# Reading a minibinder's interface with ribonuclease P protein

The target is the ribonuclease P protein component from the Patescibacteria group.

Target sequence: MLPKKQRIKKGDFAELIRSGRSFYSPNLTLRAMKDNREVKTKSLMAVVVSKKVATKAVTRNFLKRRLKYALVKKSKELRNGFLIAFWLKKDLSKTKYADFEAEVVALLKQANLLNA

Starting binder sequence: QGPVYNSLLKNGATRNDAEFFEIFLAFFKQNGVDVTELERKLQGANYEQAMKILKDFAEELGRKDPSKEDTADEVLVFFEWWEQ

A model of the two together, with the target as the first chain:
């Protein structure tokens, strides 16, 4: 579960839309930007699973929980000072967690969001 | 601030909501989407009408142009998040 102080707010999300860059995988999209408005804070994150991807709320909550868990596991390796949003393009509720996590990590690497 | 921003304010939108539309127009332009028809349709719309026009445009874009599917999906995701 993402800590409350690491959650994106509407003003941050607007800036991410305005100035961010998107990175794509077969099942996920990552959008990120360095937040030059605030210095040297932890990255702020949002996770989105739209109703288009999964119509049942229980499925959306399961997928959100998996995505948040993968991000928390990588939190020590995550660079500071970014605005980051992840969302699913497909229902991955039947995907093995290891494959799901590998795709999340690959996007974080592609976006250069992990410490060396 | 553009003509859509000013039109929305005149028709009762808040400044934040009007700015929200300008952000999406800019996002479309950044991704190579021609927004001429969208901007025309948004003139004179109130907030609720404008939200429907934007959503319909994004859905049609994703359906008609495979090269813009990710752009359209991003807008629809941003729209859904914003409305929460």
């Amino acid at each position: 579960m993402l800590p409350k102080k690491q959650r994106i707010k509407k003003g941050d999300f607007a800036e991410l839309i305005r100035s961010g860059r998107s990175f794509y995988s077969p099942n996920l999209t990552l959008r990120a930007m360095k937040d030059n408005r605030e210095v040297k804070t932890k990255s702020l994150m949002a996770v989105v699973v739209s109703k288009k991807v999964a119509t049942k709320a229980v499925t959306r909550n399961f997928l959100k929980r998996r995505l948040k868990y993968a991000l928390v596991k990588k939190s020590k390796e995550l660079r500071n000072g970014f605005l980051i949003a992840f969302w699913l393009k497909k229902d991955l509720s039947k995907t093995k967690y290891a494959d799901f996590e590998a795709e999340v990590v690959a996007l974080l690497k592609q976006a250069n969001l992990l410490n060396a | 601030q553009g003509p859509v921003y000013n039109s929305l304010l005149k028709n009762g939108a808040t400044r934040n909501d009007a700015e929200f539309f300008e952000i999406f127009l800019a996002f479309f332009k950044q991704n190579g989407v021609d927004v001429t028809e969208l901007e025309r349709k948004l003139q004179g719309a109130n907030y609720e009408q404008a939200m429907k026009i934007l959503k319909d445009f994004a859905e049609e874009l994703g359906r008609k142009d495979p090269s813009k599917e990710d752009t359209a999906d991003e807008v629809l995701v941003f729209f859904e998040w914003w409305e929460q």

Every structure and outcome here is a computed prediction rather than a measurement.

## Around the target's I17

Should we worry about what E19→G + F27→D + E80→F does to the starting binder, our first baseline?

Result: Yes, binding is predicted to worsen greatly. In the binder's helix 2, E19 forms a salt bridge with target R18 and F27 rests against target I17. In its helix 5, E80 lies against target S50 and hydrogen-bonds to the backbone of target K51. The mutant cannot be placed reliably on the target, and this comparison cannot divide the blame among the mutations.

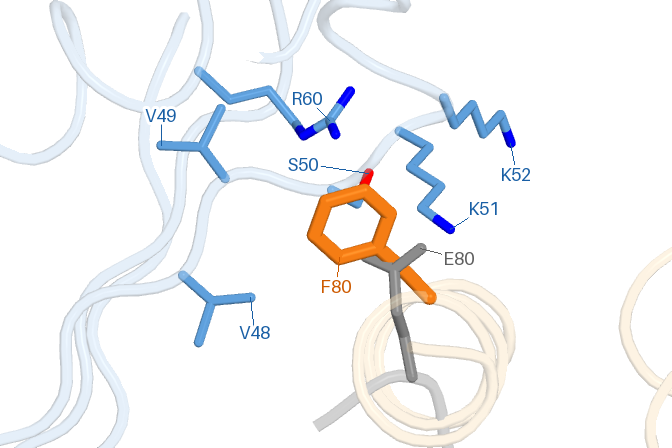
E80→F is laid onto the baseline's pose near target S50, K51 and K52, with the old side chain gray, the new one orange and target residues blue. Dashes in these pictures mark polar contacts in a single prediction; the discussion ignores those that don't recur across predictions.

Does F27→D alone give better affinity than the baseline has?

Result: No, predicted affinity is far poorer, again without a dependable binding arrangement. An aromatic ring beside the hydrophobic target I17 becomes a short, charged group that probably prefers water. This mutation is enough for a large loss, though that does not clear its earlier companions.

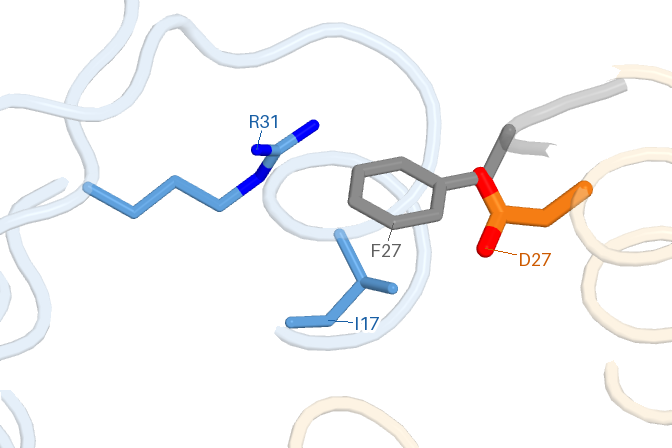
F27→D is shown with target I17 and R31.

What does F78→D, in the binder's helix 5, do to affinity?

Result: It lowers predicted affinity sharply. Binder F78 nestles among target F13, I17, R31 and W87, where a helix meets strands, whereas the mutant finds no convincing placement. Aspartate might seem a partner for that arginine, but losing the ring and burying a charge in largely nonpolar surroundings probably cost much more.

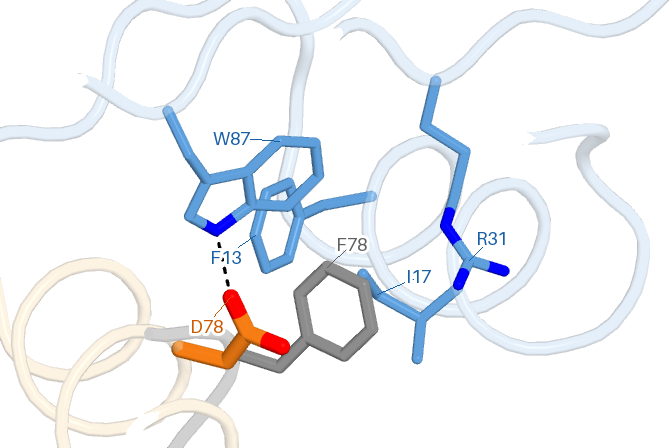
F78→D is shown among target F13, I17, R31 and W87.

Suppose we need a binder at least as good as the baseline. Does F78→M clear that bar?

Result: Yes, it is predicted to roughly match it. Methionine reaches target F13, I17, R31 and W87 just as phenylalanine does, which suggests that a flexible hydrophobic chain can stand in for the ring. A tie leaves the baseline unchanged, so the binder keeps F78.

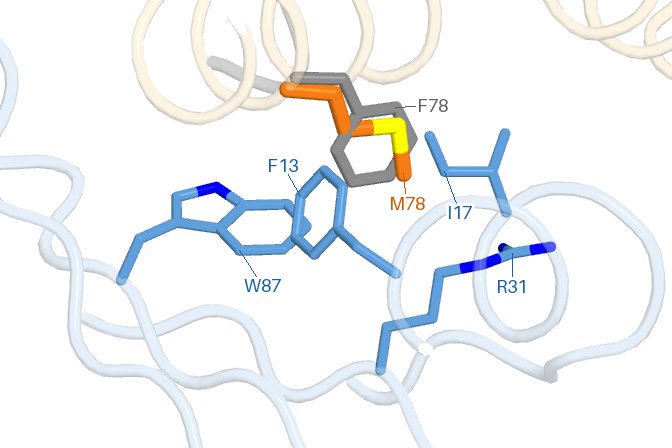
F78→M is shown among target F13, I17, R31 and W87.

Does I23→F weaken or strengthen the binder's grip?

Result: It weakens the modelled grip severely. From helix 2, binder I23 fits against A14, I17 and R18 on a target helix; with phenylalanine, no trustworthy complex emerges. Both side chains are hydrophobic, so the likely trouble is size and shape, with too little room between the helices for a rigid ring.

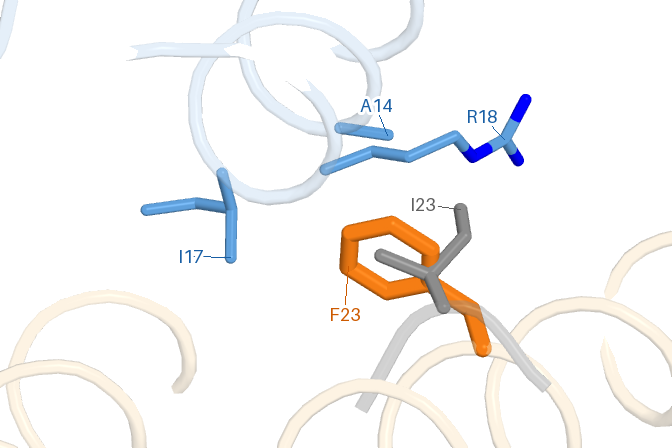
I23→F is shown facing target A14, I17 and R18.

Is F27→Y a reason to worry about binding?

Result: No, predicted binding is about the same. Tyrosine keeps the ring's contact with target I17, which plausibly explains why it is tolerated where aspartate is not. Elsewhere, binder E74 loses its salt bridge to target R31 with no evident net cost. The baseline keeps F27.

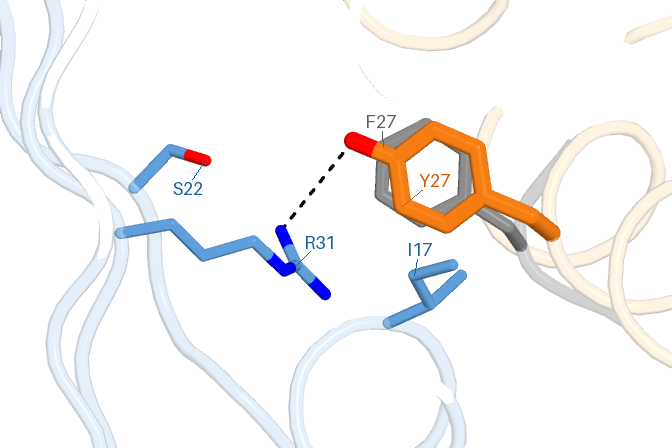
F27→Y is shown with target I17, S22 and R31.

Does F27→Y + F78→W + E80→N improve on the baseline's affinity?

Result: No, computed affinity is far poorer, and the mutant's position is too uncertain to read contacts from. F27→Y is tolerated alone, so suspicion falls on the other mutations or the combination. Tryptophan may overfill the space between target F13 and W87, and asparagine may fall short of the target K51 backbone, but neither is tested separately.

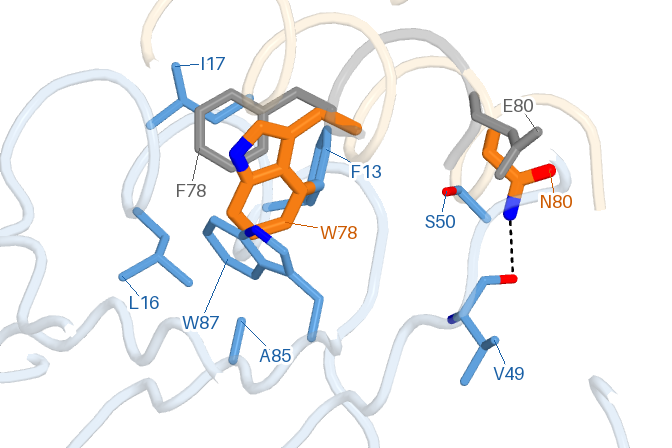
F78→W + E80→N is shown with target residues including F13, I17, S50 and W87.

## The target's strands at Y24 and W87

What does the charge reversal D70→R do to the binder's affinity?

Result: It raises predicted affinity, and this mutant becomes the baseline. Old and new side chains alike reach from helix 5 to lie against target Y24, so the contacts do not explain the gain. Arginine's long chain and flat, positive tip often suit an aromatic ring, which is one possible reason.

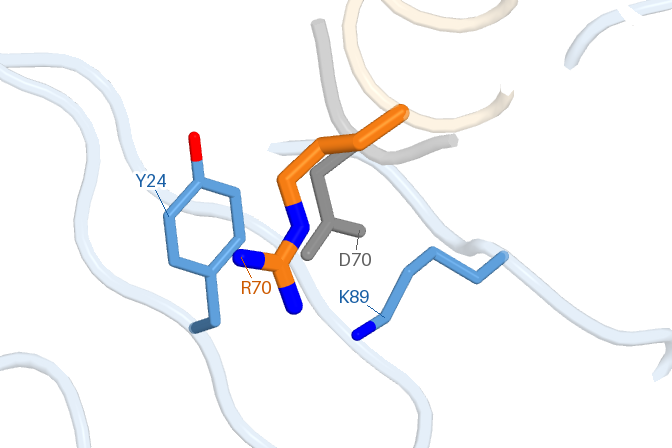
D70→R is shown with target Y24 and K89.

Is the mutant F24→D + E74→K + E80→D at least as good as this new baseline?

Result: No, it is predicted to fall far short, with no credible docked arrangement. In the baseline, binder F24 touches target I17, binder E74 hydrogen-bonds to target S22 and Y24, and binder E80 reaches the target K51 backbone. Charging a hydrophobic contact, reversing a charge and shortening a side chain could each contribute.

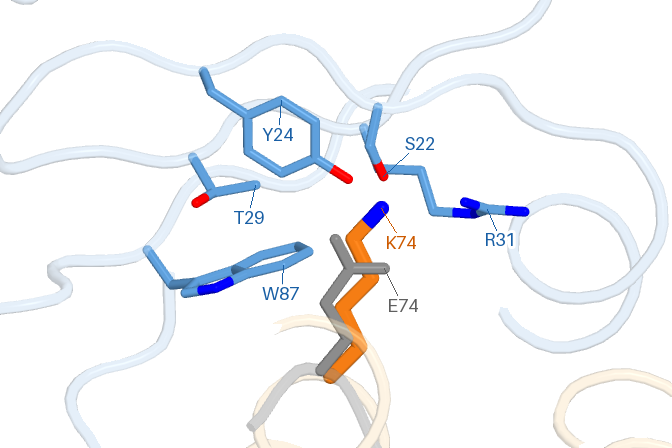
E74→K is laid onto the baseline's pose near target S22, Y24, R31 and W87.

Does E74→D tighten or loosen the binder's hold?

Result: It loosens the predicted hold. Glutamate hydrogen-bonds to target S22 and Y24 while leaning on target W87; aspartate only grazes Y24 and W87. Since the charge is unchanged, the likely issue is reach: a chain one carbon shorter struggles to span the gap from helix 5 to the strands.

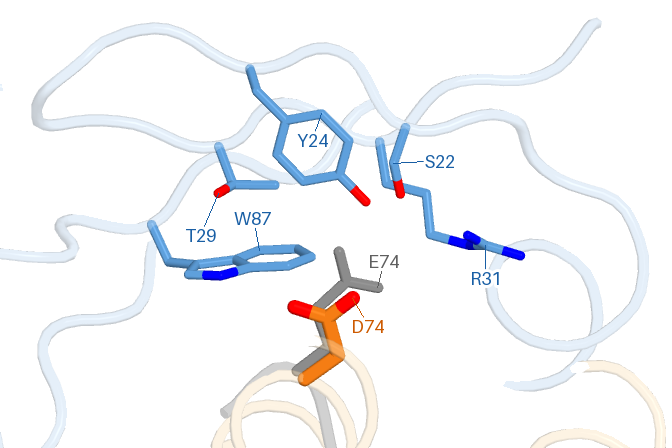
E74→D is shown with target S22, Y24, T29, R31 and W87.

Should E74→D + F78→M + W82→F make us uneasy about binding?

Result: Yes, binding is predicted to worsen. Here binder D74 does hydrogen-bond to target Y24 and W87. Binder F82 keeps the tryptophan's contacts with target K10 and A14, adding F13 and I17. However, the bond to target S22 is gone, binder M78 misses target R31, and binder W81 leaves target K9. D74 is a reasonable suspect given its showing alone, and new contacts evidently do not guarantee a better design.

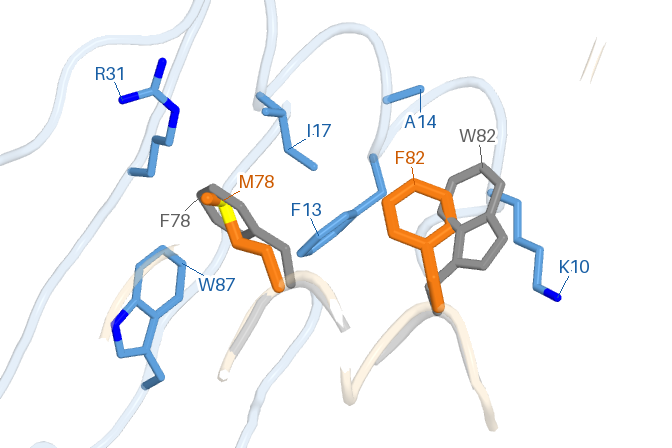
W82→F + F78→M is shown with target K10, F13, A14, I17, R31 and W87.

## Beside the target's R18 and V48

Does I23→A give the binder better affinity than the baseline has?

Result: Yes, predicted affinity is better, and A23 joins R70 in the baseline. Alanine still touches target A14, I17 and R18. Binder F20 now meets target I17, binder F27 meets target R31, and binder Q30 hydrogen-bonds to the target R18 backbone, although binder W81 loses target K9. A small side chain may let helix 2 settle closer, which also fits the large loss with phenylalanine here.

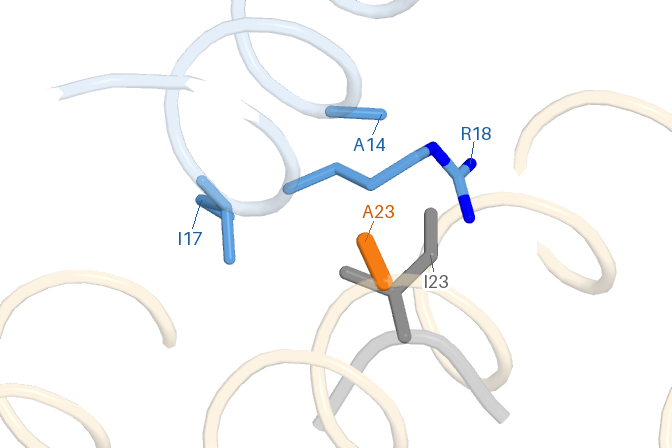
I23→A is shown facing target A14, I17 and R18.

What happens to affinity with E19→R?

Result: Nothing meaningful; computed affinity holds steady. In this baseline, binder E19 only brushes target A14 and R18, so there is probably little to lose. The new arginine sits near target R37, a like charge, without an evident penalty. The binder keeps E19.

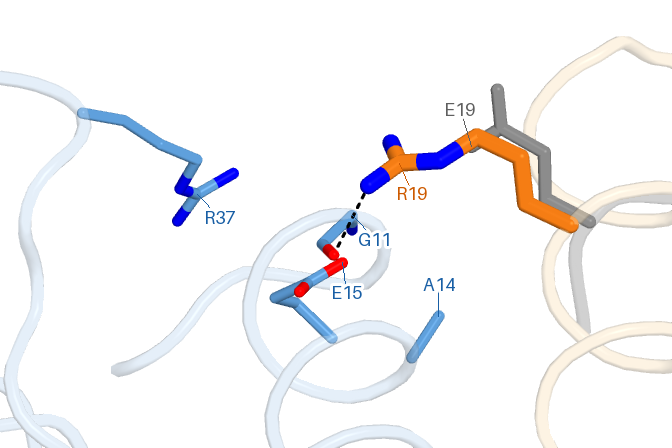
E19→R is shown with target G11, A14, E15 and R37.

If the baseline is our bar, does E22→T + F24→V + E80→T clear it?

Result: Yes, it is predicted to surpass it, and all three mutations are carried forward. Binder T22 hydrogen-bonds to target R18, which the glutamate hardly reached, while binder V24 retains little of the ring's contact with target I17. Binder T80 trades target S50 and K51 for V48, a plausible partner for its methyl group. Binder E19 also gains a backbone hydrogen bond with target R18, and binder W82 loses target A14. No single mutation can claim the gain.

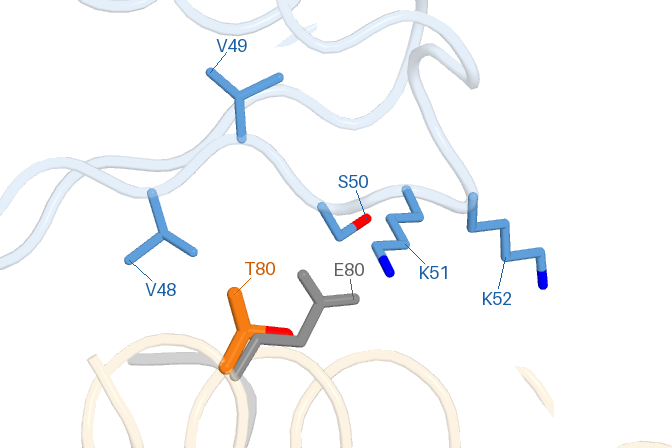
E80→T is shown beside the target stretch from V48 to K52.

Does T80→V strengthen or weaken the grip of this new baseline?

Result: Neither, the modelled grip is essentially unchanged. Valine has threonine's branched shape with a methyl in place of the hydroxyl, and it keeps target V48 while adding target S50. The hydroxyl therefore seems dispensable, though T80 stays.

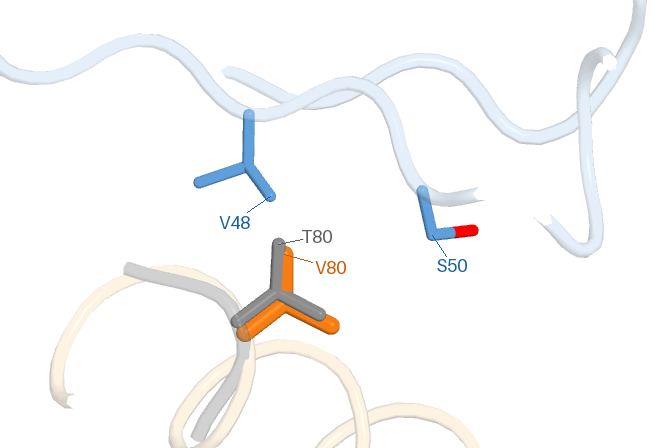
T80→V is shown with target V48 and S50.

## The strand face and the target helix beside it

Need we worry about binding with E74→V?

Result: Yes, it is predicted to worsen. Valine keeps contact with target W87 and adds target I17, but cannot make the glutamate's hydrogen bond to target Y24. In helix 2, binder E19 and T22 lose their hydrogen bonds to target R18, and binder A23 parts from target I17. Gains elsewhere, including a hydrogen bond from binder D73 to target W87, do not compensate. Together with the aspartate mutant, this suggests that the position needs both length and a polar tip.

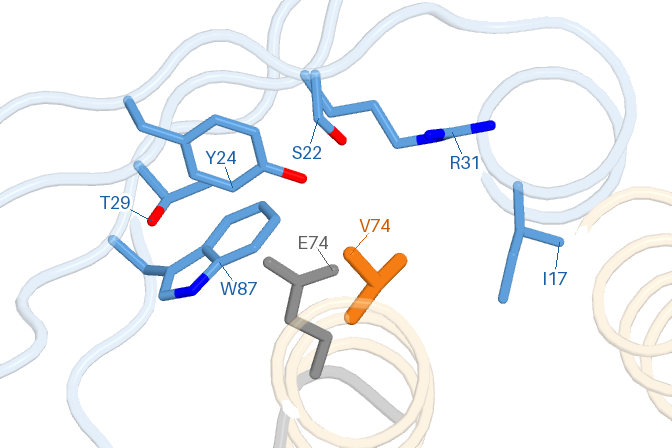
E74→V is shown with target residues including I17, Y24 and W87.

Does A26→E bring better affinity than the baseline's?

Result: No, predicted affinity is about equal. A glutamate on helix 2 could in principle pair with target R18, but like the alanine it makes only glancing contact. Placing opposite charges near each other does not ensure a salt bridge. The binder keeps A26.

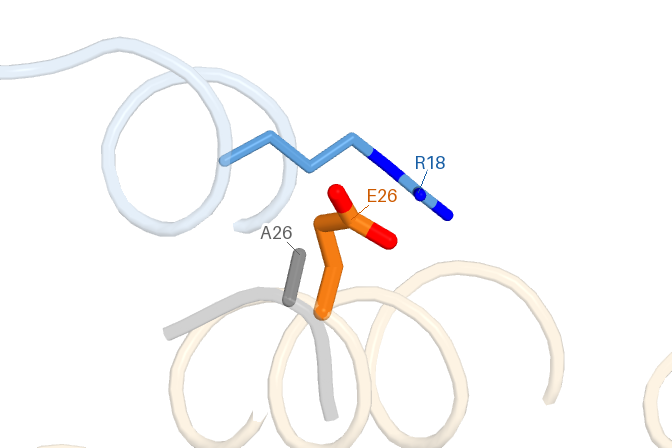
A26→E is shown with target R18.

What does W82→Y, in helix 5, do to affinity?

Result: Expected affinity holds steady. Tryptophan lies against target K10 and F13; tyrosine keeps only K10, while binder F20 picks up target F13. That exchange may be why the smaller ring is tolerated. The baseline keeps W82.

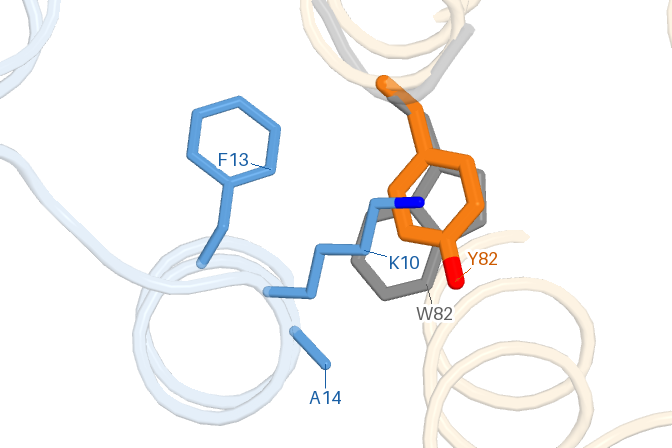
W82→Y is shown with target K10, F13 and A14.

## The whole interface

The best design overall carries E22→T + I23→A + F24→V + D70→R + E80→T, and it is predicted to bind far better than the starting binder, with a confidently modelled interface.

Final binder sequence: QGPVYNSLLKNGATRNDAEFFTAVLAFFKQNGVDVTELERKLQGANYEQAMKILKDFAEELGRKDPSKERTADEVLVFFTWWEQ

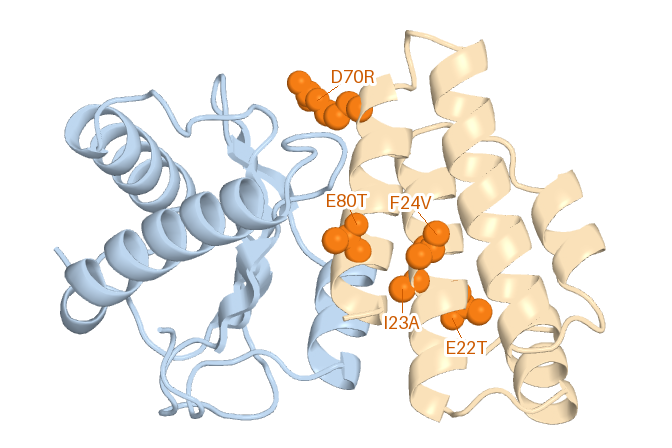
The final complex shows the target in pale blue and the binder in pale orange, with side chains that differ from the start as orange spheres.

So what does this target want? The predictions favor a hydrophobic center supplied by the binder's helices 2 and 5. Binder F78 covers target F13, I17 and W87, and methionine serves about as well. Binder F27 meets target I17 and R31, and tyrosine is an acceptable substitute. Binder V77 and W81 extend this surface over target V48, though neither is varied. At binder position 23, facing the target helix, small is favored: alanine ranks above isoleucine, and phenylalanine far below it.

Around that center, the predictions favor glutamate at binder position 74, long enough to hydrogen-bond to target Y24, and arginine over aspartate at position 70, against the same ring. Binder T22, V24 and T80 are favored as a set. There is some freedom elsewhere, since binder R19, E26, V80 and Y82 are each tolerated.

What the predictions advise against in the binder is aspartate at the hydrophobic positions 27 and 78, a bulky ring at 23, and a shorter side chain, whether acidic or nonpolar, at 74.